The target is a bacterial DUF3168 domain-containing protein, possibly a single domain of a longer chain. Its binding site comprises the amino terminus and adjoining helix, a strand near the carboxyl terminus, and neighbouring loops.

Target sequence: MSAYQTLKTVLENILPEGWGFKGYEPIDETPDAVTLTMKVRSVTRLPAAPLGGYQVTWVLTITTDLPSRESADPTLFDDLIDFLSVLDTDPSLSWLGWSNAEKVAAGEEFERLAYDITLITTTTKEEA

Starting binder, a 63-residue minibinder: SNYSPEYIALFRAKLDRFFRANLGKDPELTLAIALHFFVPGLPREEAKRLIGEVYEKVEKEAQ

Structure prediction before any mutation:
Amino acid sequence: MSAYQTLKTVLENILPEGWGFKGYEPIDETPDAVTLTMKVRSVTRLPAAPLGGYQVTWVLTITTDLPSRESADPTLFDDLIDFLSVLDTDPSLSWLGWSNAEKVAAGEEFERLAYDITLITTTTKEEA
Amino acid sequence: SNYSPEYIALFRAKLDRFFRANLGKDPELTLAIALHFFVPGLPREEAKRLIGEVYEKVEKEAQ
Repeated sequence: MSAYQTLKTVLENILPEGWGFKGYEPIDETPDAVTLTMKVRSVTRLPAAPLGGYQVTWVLTITTDLPSRESADPTLFDDLIDFLSVLDTDPSLSWLGWSNAEKVAAGEEFERLAYDITLITTTTKEEA
Repeated sequence: SNYSPEYIALFRAKLDRFFRANLGKDPELTLAIALHFFVPGLPREEAKRLIGEVYEKVEKEAQ
């Protein structure tokens, strides 16, 4: 099981009931529920590790299916905080931290409210 | 390994706490998380050996 598949499985296991999940960045799909998507933003070498290793920066995007900003703003904010609370309080997730959650716009015309949550993990380099 | 004994001890302590928090959960997933996210920069075979040692210790102590 790869690091990507491992993190994907972890997120699927903690996904709130009724949410959708995409283990990839969707291009042109409109969600039919609050949806969490997962993508890699960047990979950086760990300079302090003599054998090497990688820091992987992930982005989790939470977006809403709500049609109006009046209903979407408070609802998605509450959903975000609930999800972040799971990451912070579940002892089985102590290794998985988030560093920032930023309000963004999603969709083809940037019409949907979303938040980007930044996760940072490390991965093991294979021995040469 | 190029890591000092102190770094290896730190990895063991983090692994021990993690495995205790995940007792009775999916062992395949638990071991994959440890392999990929708890032992940065450790060669894979050394990482597997260390993880296996700590996992077996924690599992025995839980009996």

All structures and binding effects described here are computed, and none is measured. Initially, the binder's second helix lies against target A3, T6, V10 and W95, and the following loop runs along target T122 and T124. Each candidate carries substitutions at numbered binder positions and is compared with the parent, the best design so far.

F to Y at position 38 is predicted to weaken binding. This second-helix ring still rests on target W95, and its new hydroxyl hydrogen-bonds to target S94. The contacts do not explain the loss, although the bond may fail to repay the cost of removing water from the hydroxyl.

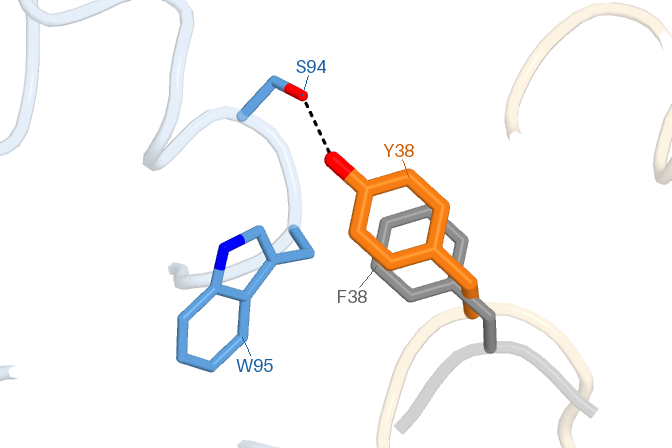
F to Y at position 38 near target S94 and W95, with old side chains gray, new ones orange and target residues blue throughout the close-ups. In every panel, a dashed line is a polar contact in that particular model; some don't hold up in repeat predictions, and the text doesn't count them.

The variant with I to K at position 33 behaves as a severely compromised binder in the model. Binder I33 sits against target T6, V10 and W95, whereas the lysine variant has no reliable placement. This largely nonpolar patch probably cannot accommodate a charge.

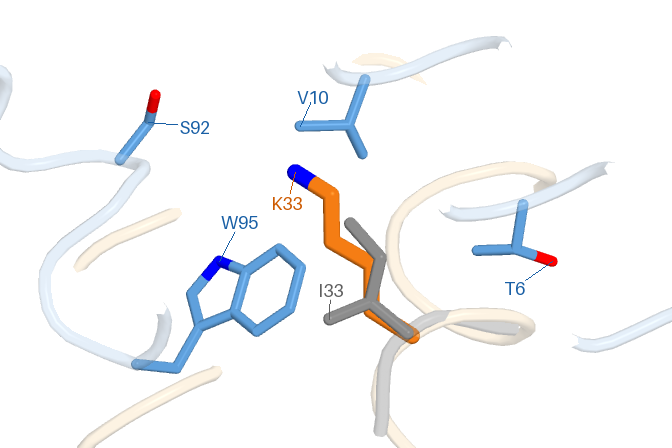
I to K at position 33, with target T6, V10 and W95.

Introducing F to S at position 37 impairs predicted binding. The phenylalanine spans target A3, T6, W95 and T121. Serine retains only W95 among these, and a new backbone hydrogen bond to target T122 apparently cannot replace the lost nonpolar bulk.

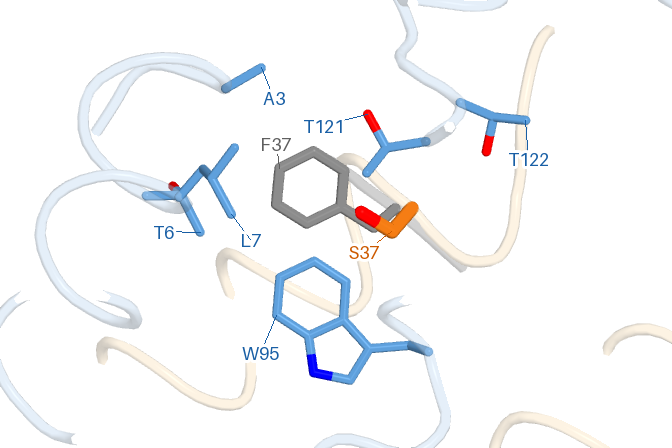
F to S at position 37, with target A3, T6, W95 and T121.

The complex with P to F at position 40 is computed to be about as tight as the parent's. Either loop residue leans on target T122, so the larger ring finds no new partner. The proline stays.

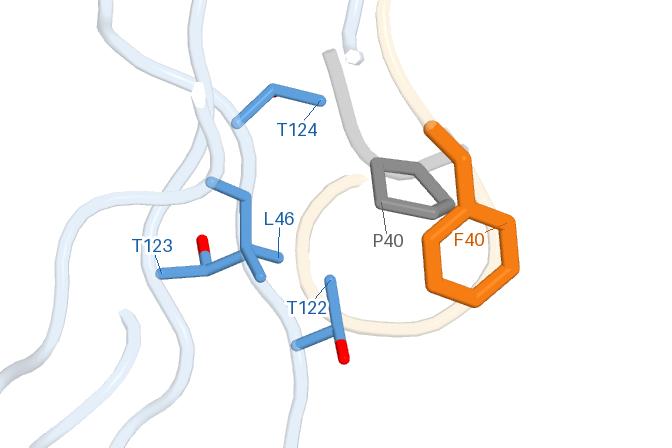
P to F at position 40 beside target T122.

With P to I at position 40, L to I at 42 and P to M at 43, the binder may well bind less avidly, according to the prediction. In the parent, these loop residues meet target T122, T124 (faintly) and L51, respectively; the variant's placement is uncertain. Removing both prolines might loosen the loop, but the substitutions cannot be judged separately.

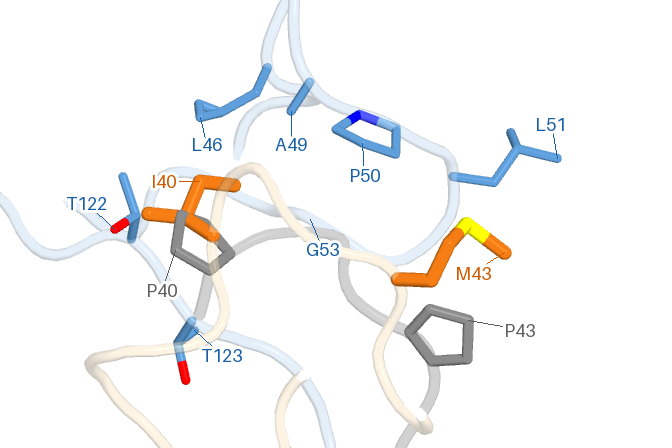
P to I at position 40 and P to M at 43, with target L51 and T122.

A to K at position 32 is expected to strengthen binding. Lysine, like alanine, only grazes target M1 and T6, so its own contacts offer no explanation. One helical turn away, however, binder H36 gains backbone hydrogen bonds with target T123 and T124, suggesting better seating against the strand. This candidate becomes the parent.

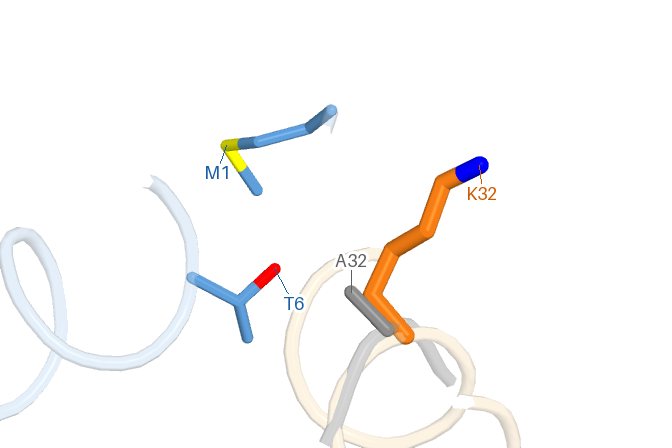
A to K at position 32 near target M1 and T6.

The variant combining K to Y at position 25, H to F at 36 and F to M at 37 is modelled as a much poorer binder, with no dependable binding geometry. It gives up the side chains that hydrogen-bond to target S92 (binder K25) and the target M1 backbone (binder H36), along with the ring against target W95. Any of these losses could contribute.

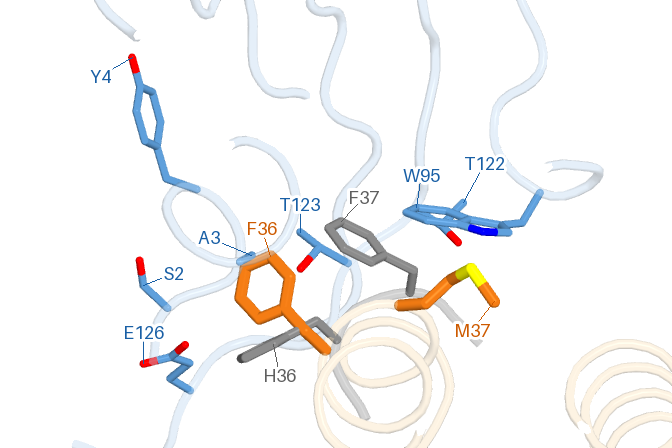
H to F at position 36 and F to M at 37, overlaid on the parent's pose, with target A3, W95 and T122.

Together, K to E at position 32, I to V at 33 and H to N at 36 improve predicted binding. Glutamate hydrogen-bonds to the target M1 backbone, where an acid suits the amino terminus. Valine keeps position 33 nonpolar, touching target T6 and W95 in place of V10 and W95. Asparagine preserves the histidine's bond to M1 and adds bonds to target T6 and the A3 backbone, while losing the backbone bond with T124. This comparison cannot divide the credit, and all three substitutions are carried forward.

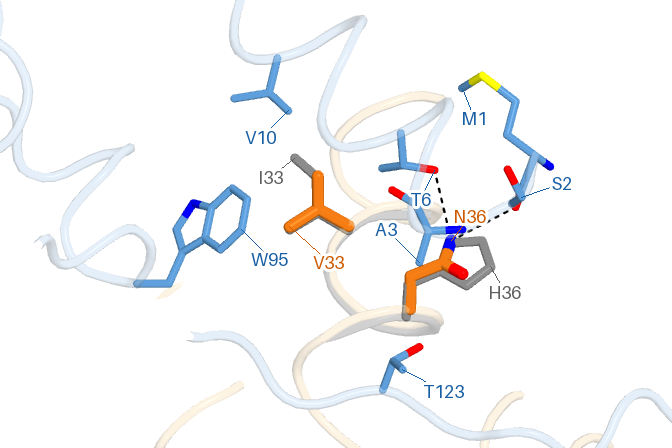
H to N at position 36 and I to V at 33, with target M1, A3, T6 and W95.

The complex with R to K at position 44 has roughly the parent's predicted stability. This third-helix arginine skims target E126 and E127, while lysine settles against E126. Both offer a positive charge to the acidic tail, which may make them interchangeable. Arginine is retained.

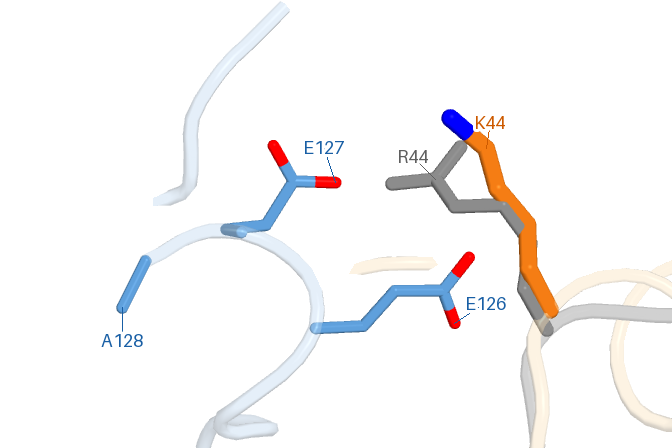
R to K at position 44 near target E126 and E127.

With K to N at position 25, L to I at 29 and E to D at 32, the binder is expected to bind far less avidly. The parent's residues engage target S92, T9 and V10, and M1, respectively, but the variant cannot be placed with confidence. Shorter side chains at 25 and 32 and altered branching at 29 are all possible causes.

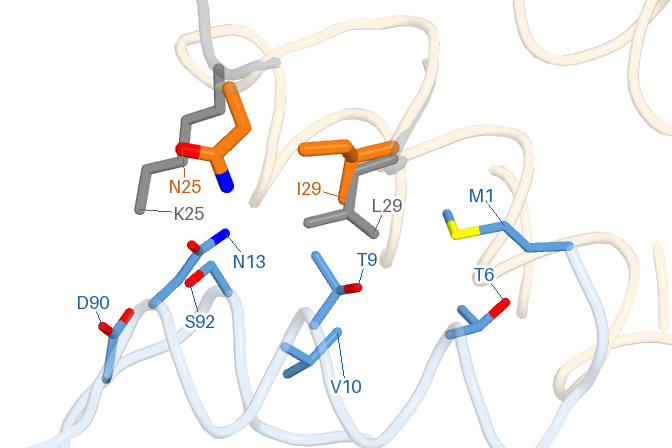
L to I at position 29 and K to N at 25, overlaid on the parent's pose, with target T9, V10 and S92.

L to A at position 29 with E to M at 32 is predicted to weaken binding. Alanine loses the leucine's hold on target T9 and V10. Methionine lies against target M1 and T6 but lacks the glutamate's hydrogen bond. Lost coverage of the target helix is a plausible cause, though it is not isolated.

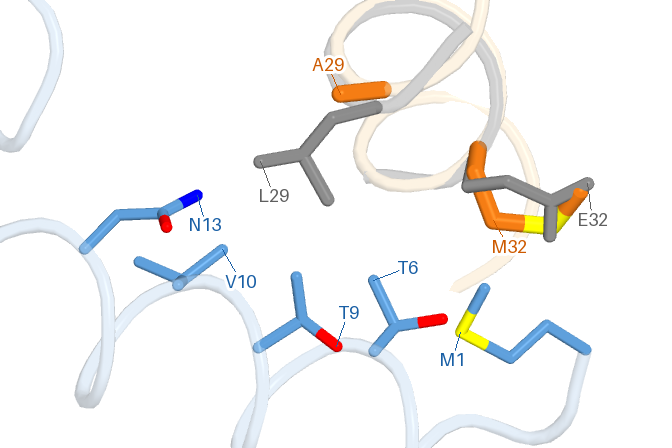
E to M at position 32 and L to A at 29, with target M1, T6, T9 and V10.

The variant with D to E at position 16 and N to H at 36 behaves much like the parent in the model. Neither acid, on the first helix, makes lasting contact with the target. Histidine keeps the bond to target M1 and exchanges the asparagine's bonds to A3 and T6 for contact across S2, A3 and T6. The parent is unchanged.

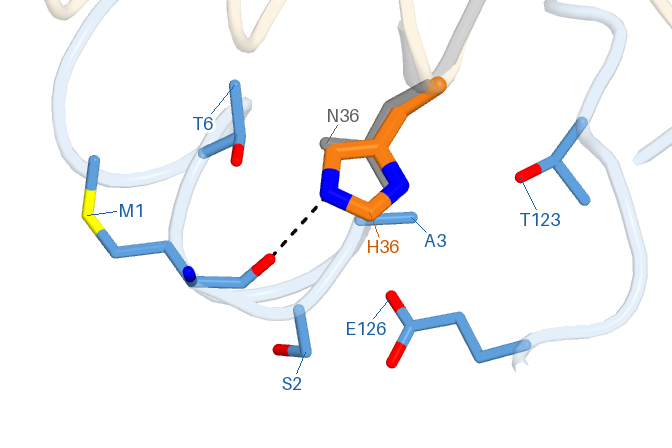
N to H at position 36, with target M1, S2, A3 and T6.

Introduced alone, N to H at position 36 has little effect on predicted binding and is not adopted. Histidine makes the same exchange and here also hydrogen-bonds to target E126, while binder E32 again loses its bond to target M1. Since this reversal costs essentially nothing, the earlier joint gain probably owes more to positions 32 and 33 than to the asparagine.

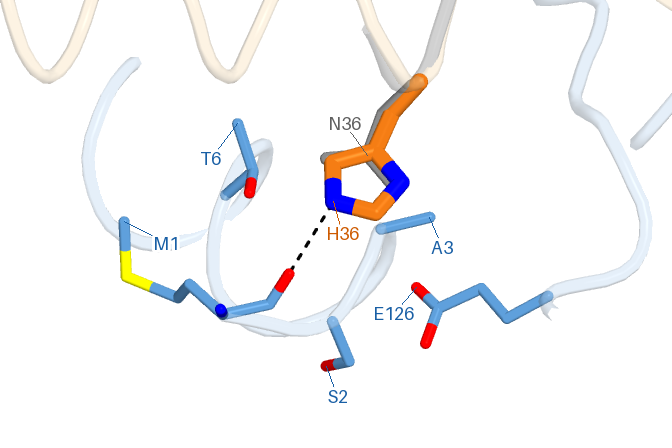
N to H at position 36, with target M1, A3 and E126.

The complex with P to Y at position 40 is computed to be less tight than the parent's. Proline touches target L46 and T122, whereas tyrosine reaches A49, G53, T122 and T124. Meanwhile, binder F37 loses its backbone bond to target T122, and binder Y3 leaves target A49. Because phenylalanine was tolerated in an earlier parent, size alone is an unlikely cause; this ring may instead shift the binder's seating.

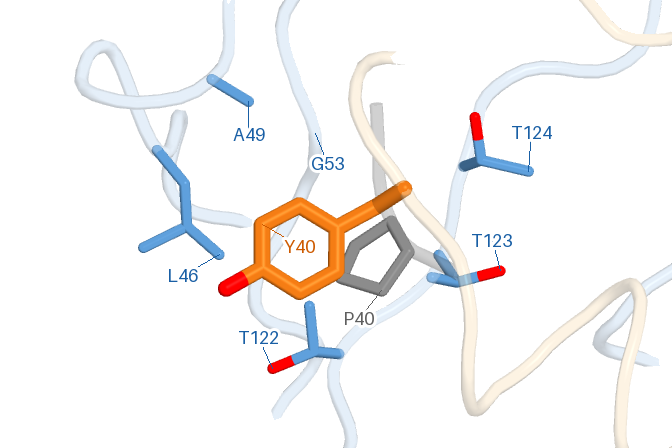
P to Y at position 40, with target L46, A49, G53 and T122.

With K to H at position 25, the binder may well bind much less avidly, as the model has it. The lysine, in the loop between the first two helices, hydrogen-bonds to target S92 near the acidic D90. The histidine variant has no trustworthy placement. A long, positively charged side chain seems necessary here, which could also account for the earlier losses involving this position.

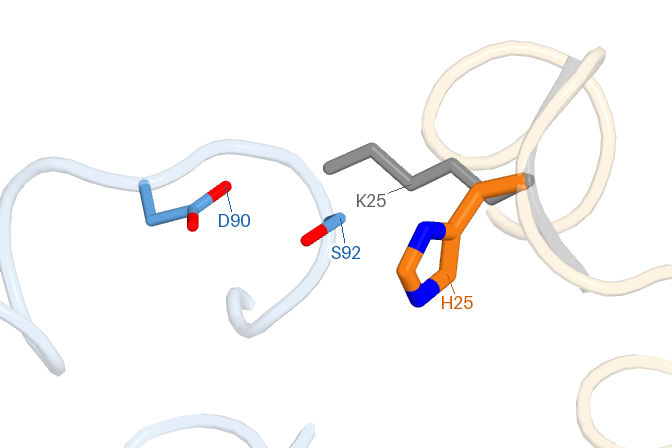
K to H at position 25, overlaid on the parent's pose, with target D90 and S92.

Combining Y to F at position 7, N to S at 36 and L to I at 42 is expected to weaken binding greatly. Position 7 loses a faint contact with target A48, and position 42 trades one with T124 for one with L51. Serine still touches target A3 but forfeits the asparagine's bonds to M1, A3 and T6. Its short reach is the likeliest cause, although it is not tested alone.

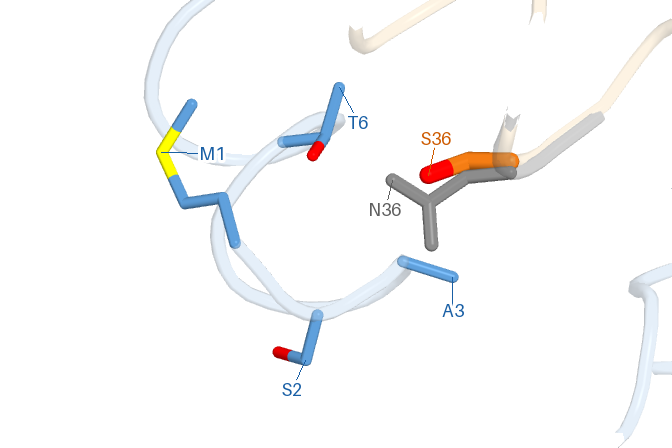
N to S at position 36, with target M1, A3 and T6.

The variant with Y to L at position 3, K to Q at 25 and E to D at 32 is modelled as a far weaker binder. Near the binder's amino terminus, leucine keeps target P50 but loses A49. Aspartate preserves the glutamate's contacts with target M1, while glutamine lets go of target S92. Suspicion again falls on the missing lysine, though the other substitutions may contribute.

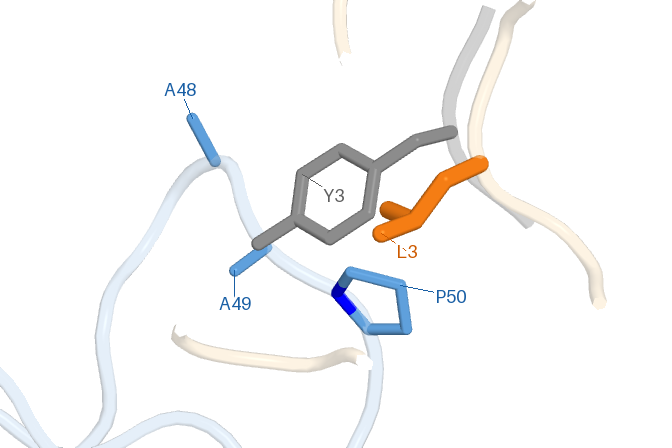
Y to L at position 3, with target A49 and P50.

Introducing N to S at position 22 with N to H at 36 improves predicted binding. Serine, on the first helix, only brushes target S92, where asparagine rested, and binder A21 now reaches that residue. Histidine again covers target S2, A3 and T6 and bonds to the M1 backbone. As histidine alone was neutral, the smaller serine probably helps, perhaps by letting the helix approach more closely. Both substitutions are kept.

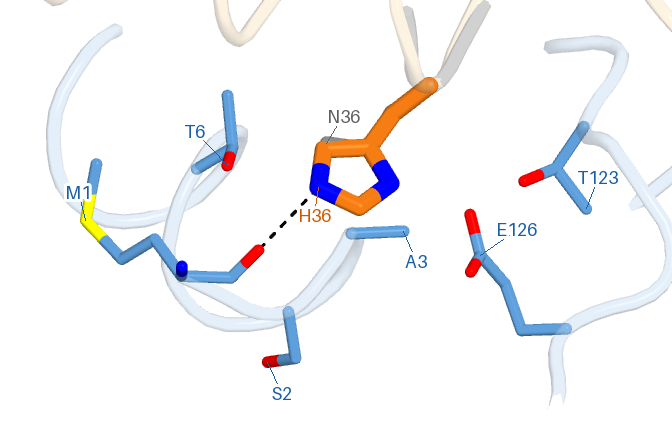
N to H at position 36, with target M1, S2, A3 and T6.

This candidate is the best overall, with a confidently modelled interface and much stronger predicted binding than the starting design. Its net substitutions are N to S at position 22, A to E at 32 and I to V at 33.

Final binder: SNYSPEYIALFRAKLDRFFRASLGKDPELTLEVALHFFVPGLPREEAKRLIGEVYEKVEKEAQ

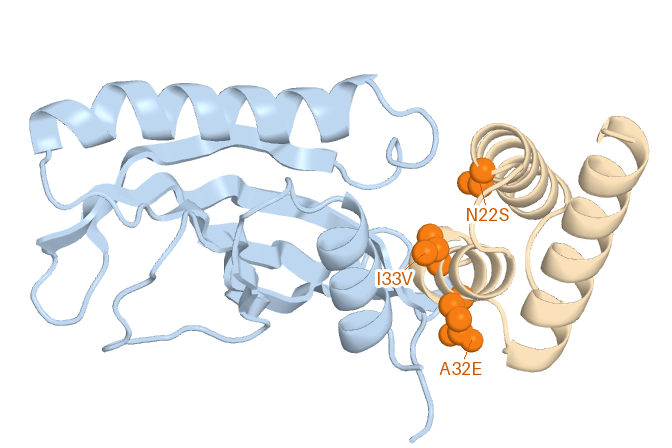
The final complex, with the target pale blue, the binder pale orange and side chains differing from the start as orange spheres.

The predictions favor a nonpolar centre around target W95 and the adjacent helix: phenylalanine at binder positions 37 and 38, valine or isoleucine at 33, and probably leucine at 29. Binder F18 also touches W95 but is untested. Around this centre, they favor lysine at 25, which in the final model bonds to target S92 and forms a salt bridge with D90, and histidine or asparagine at 36 to engage the target's amino terminus. Serine at 22 and glutamate at 32 are supported only in combination with other substitutions, and arginine or lysine suits 44, facing the acidic tail. Backbone hydrogen bonds from binder positions 36, 37 and 39 hold the target strand at T122 to T124. The changes to avoid are replacing lysine at 25, lysine at 33, serine at 37, tyrosine at 38 or 40 and, less certainly, serine at 36.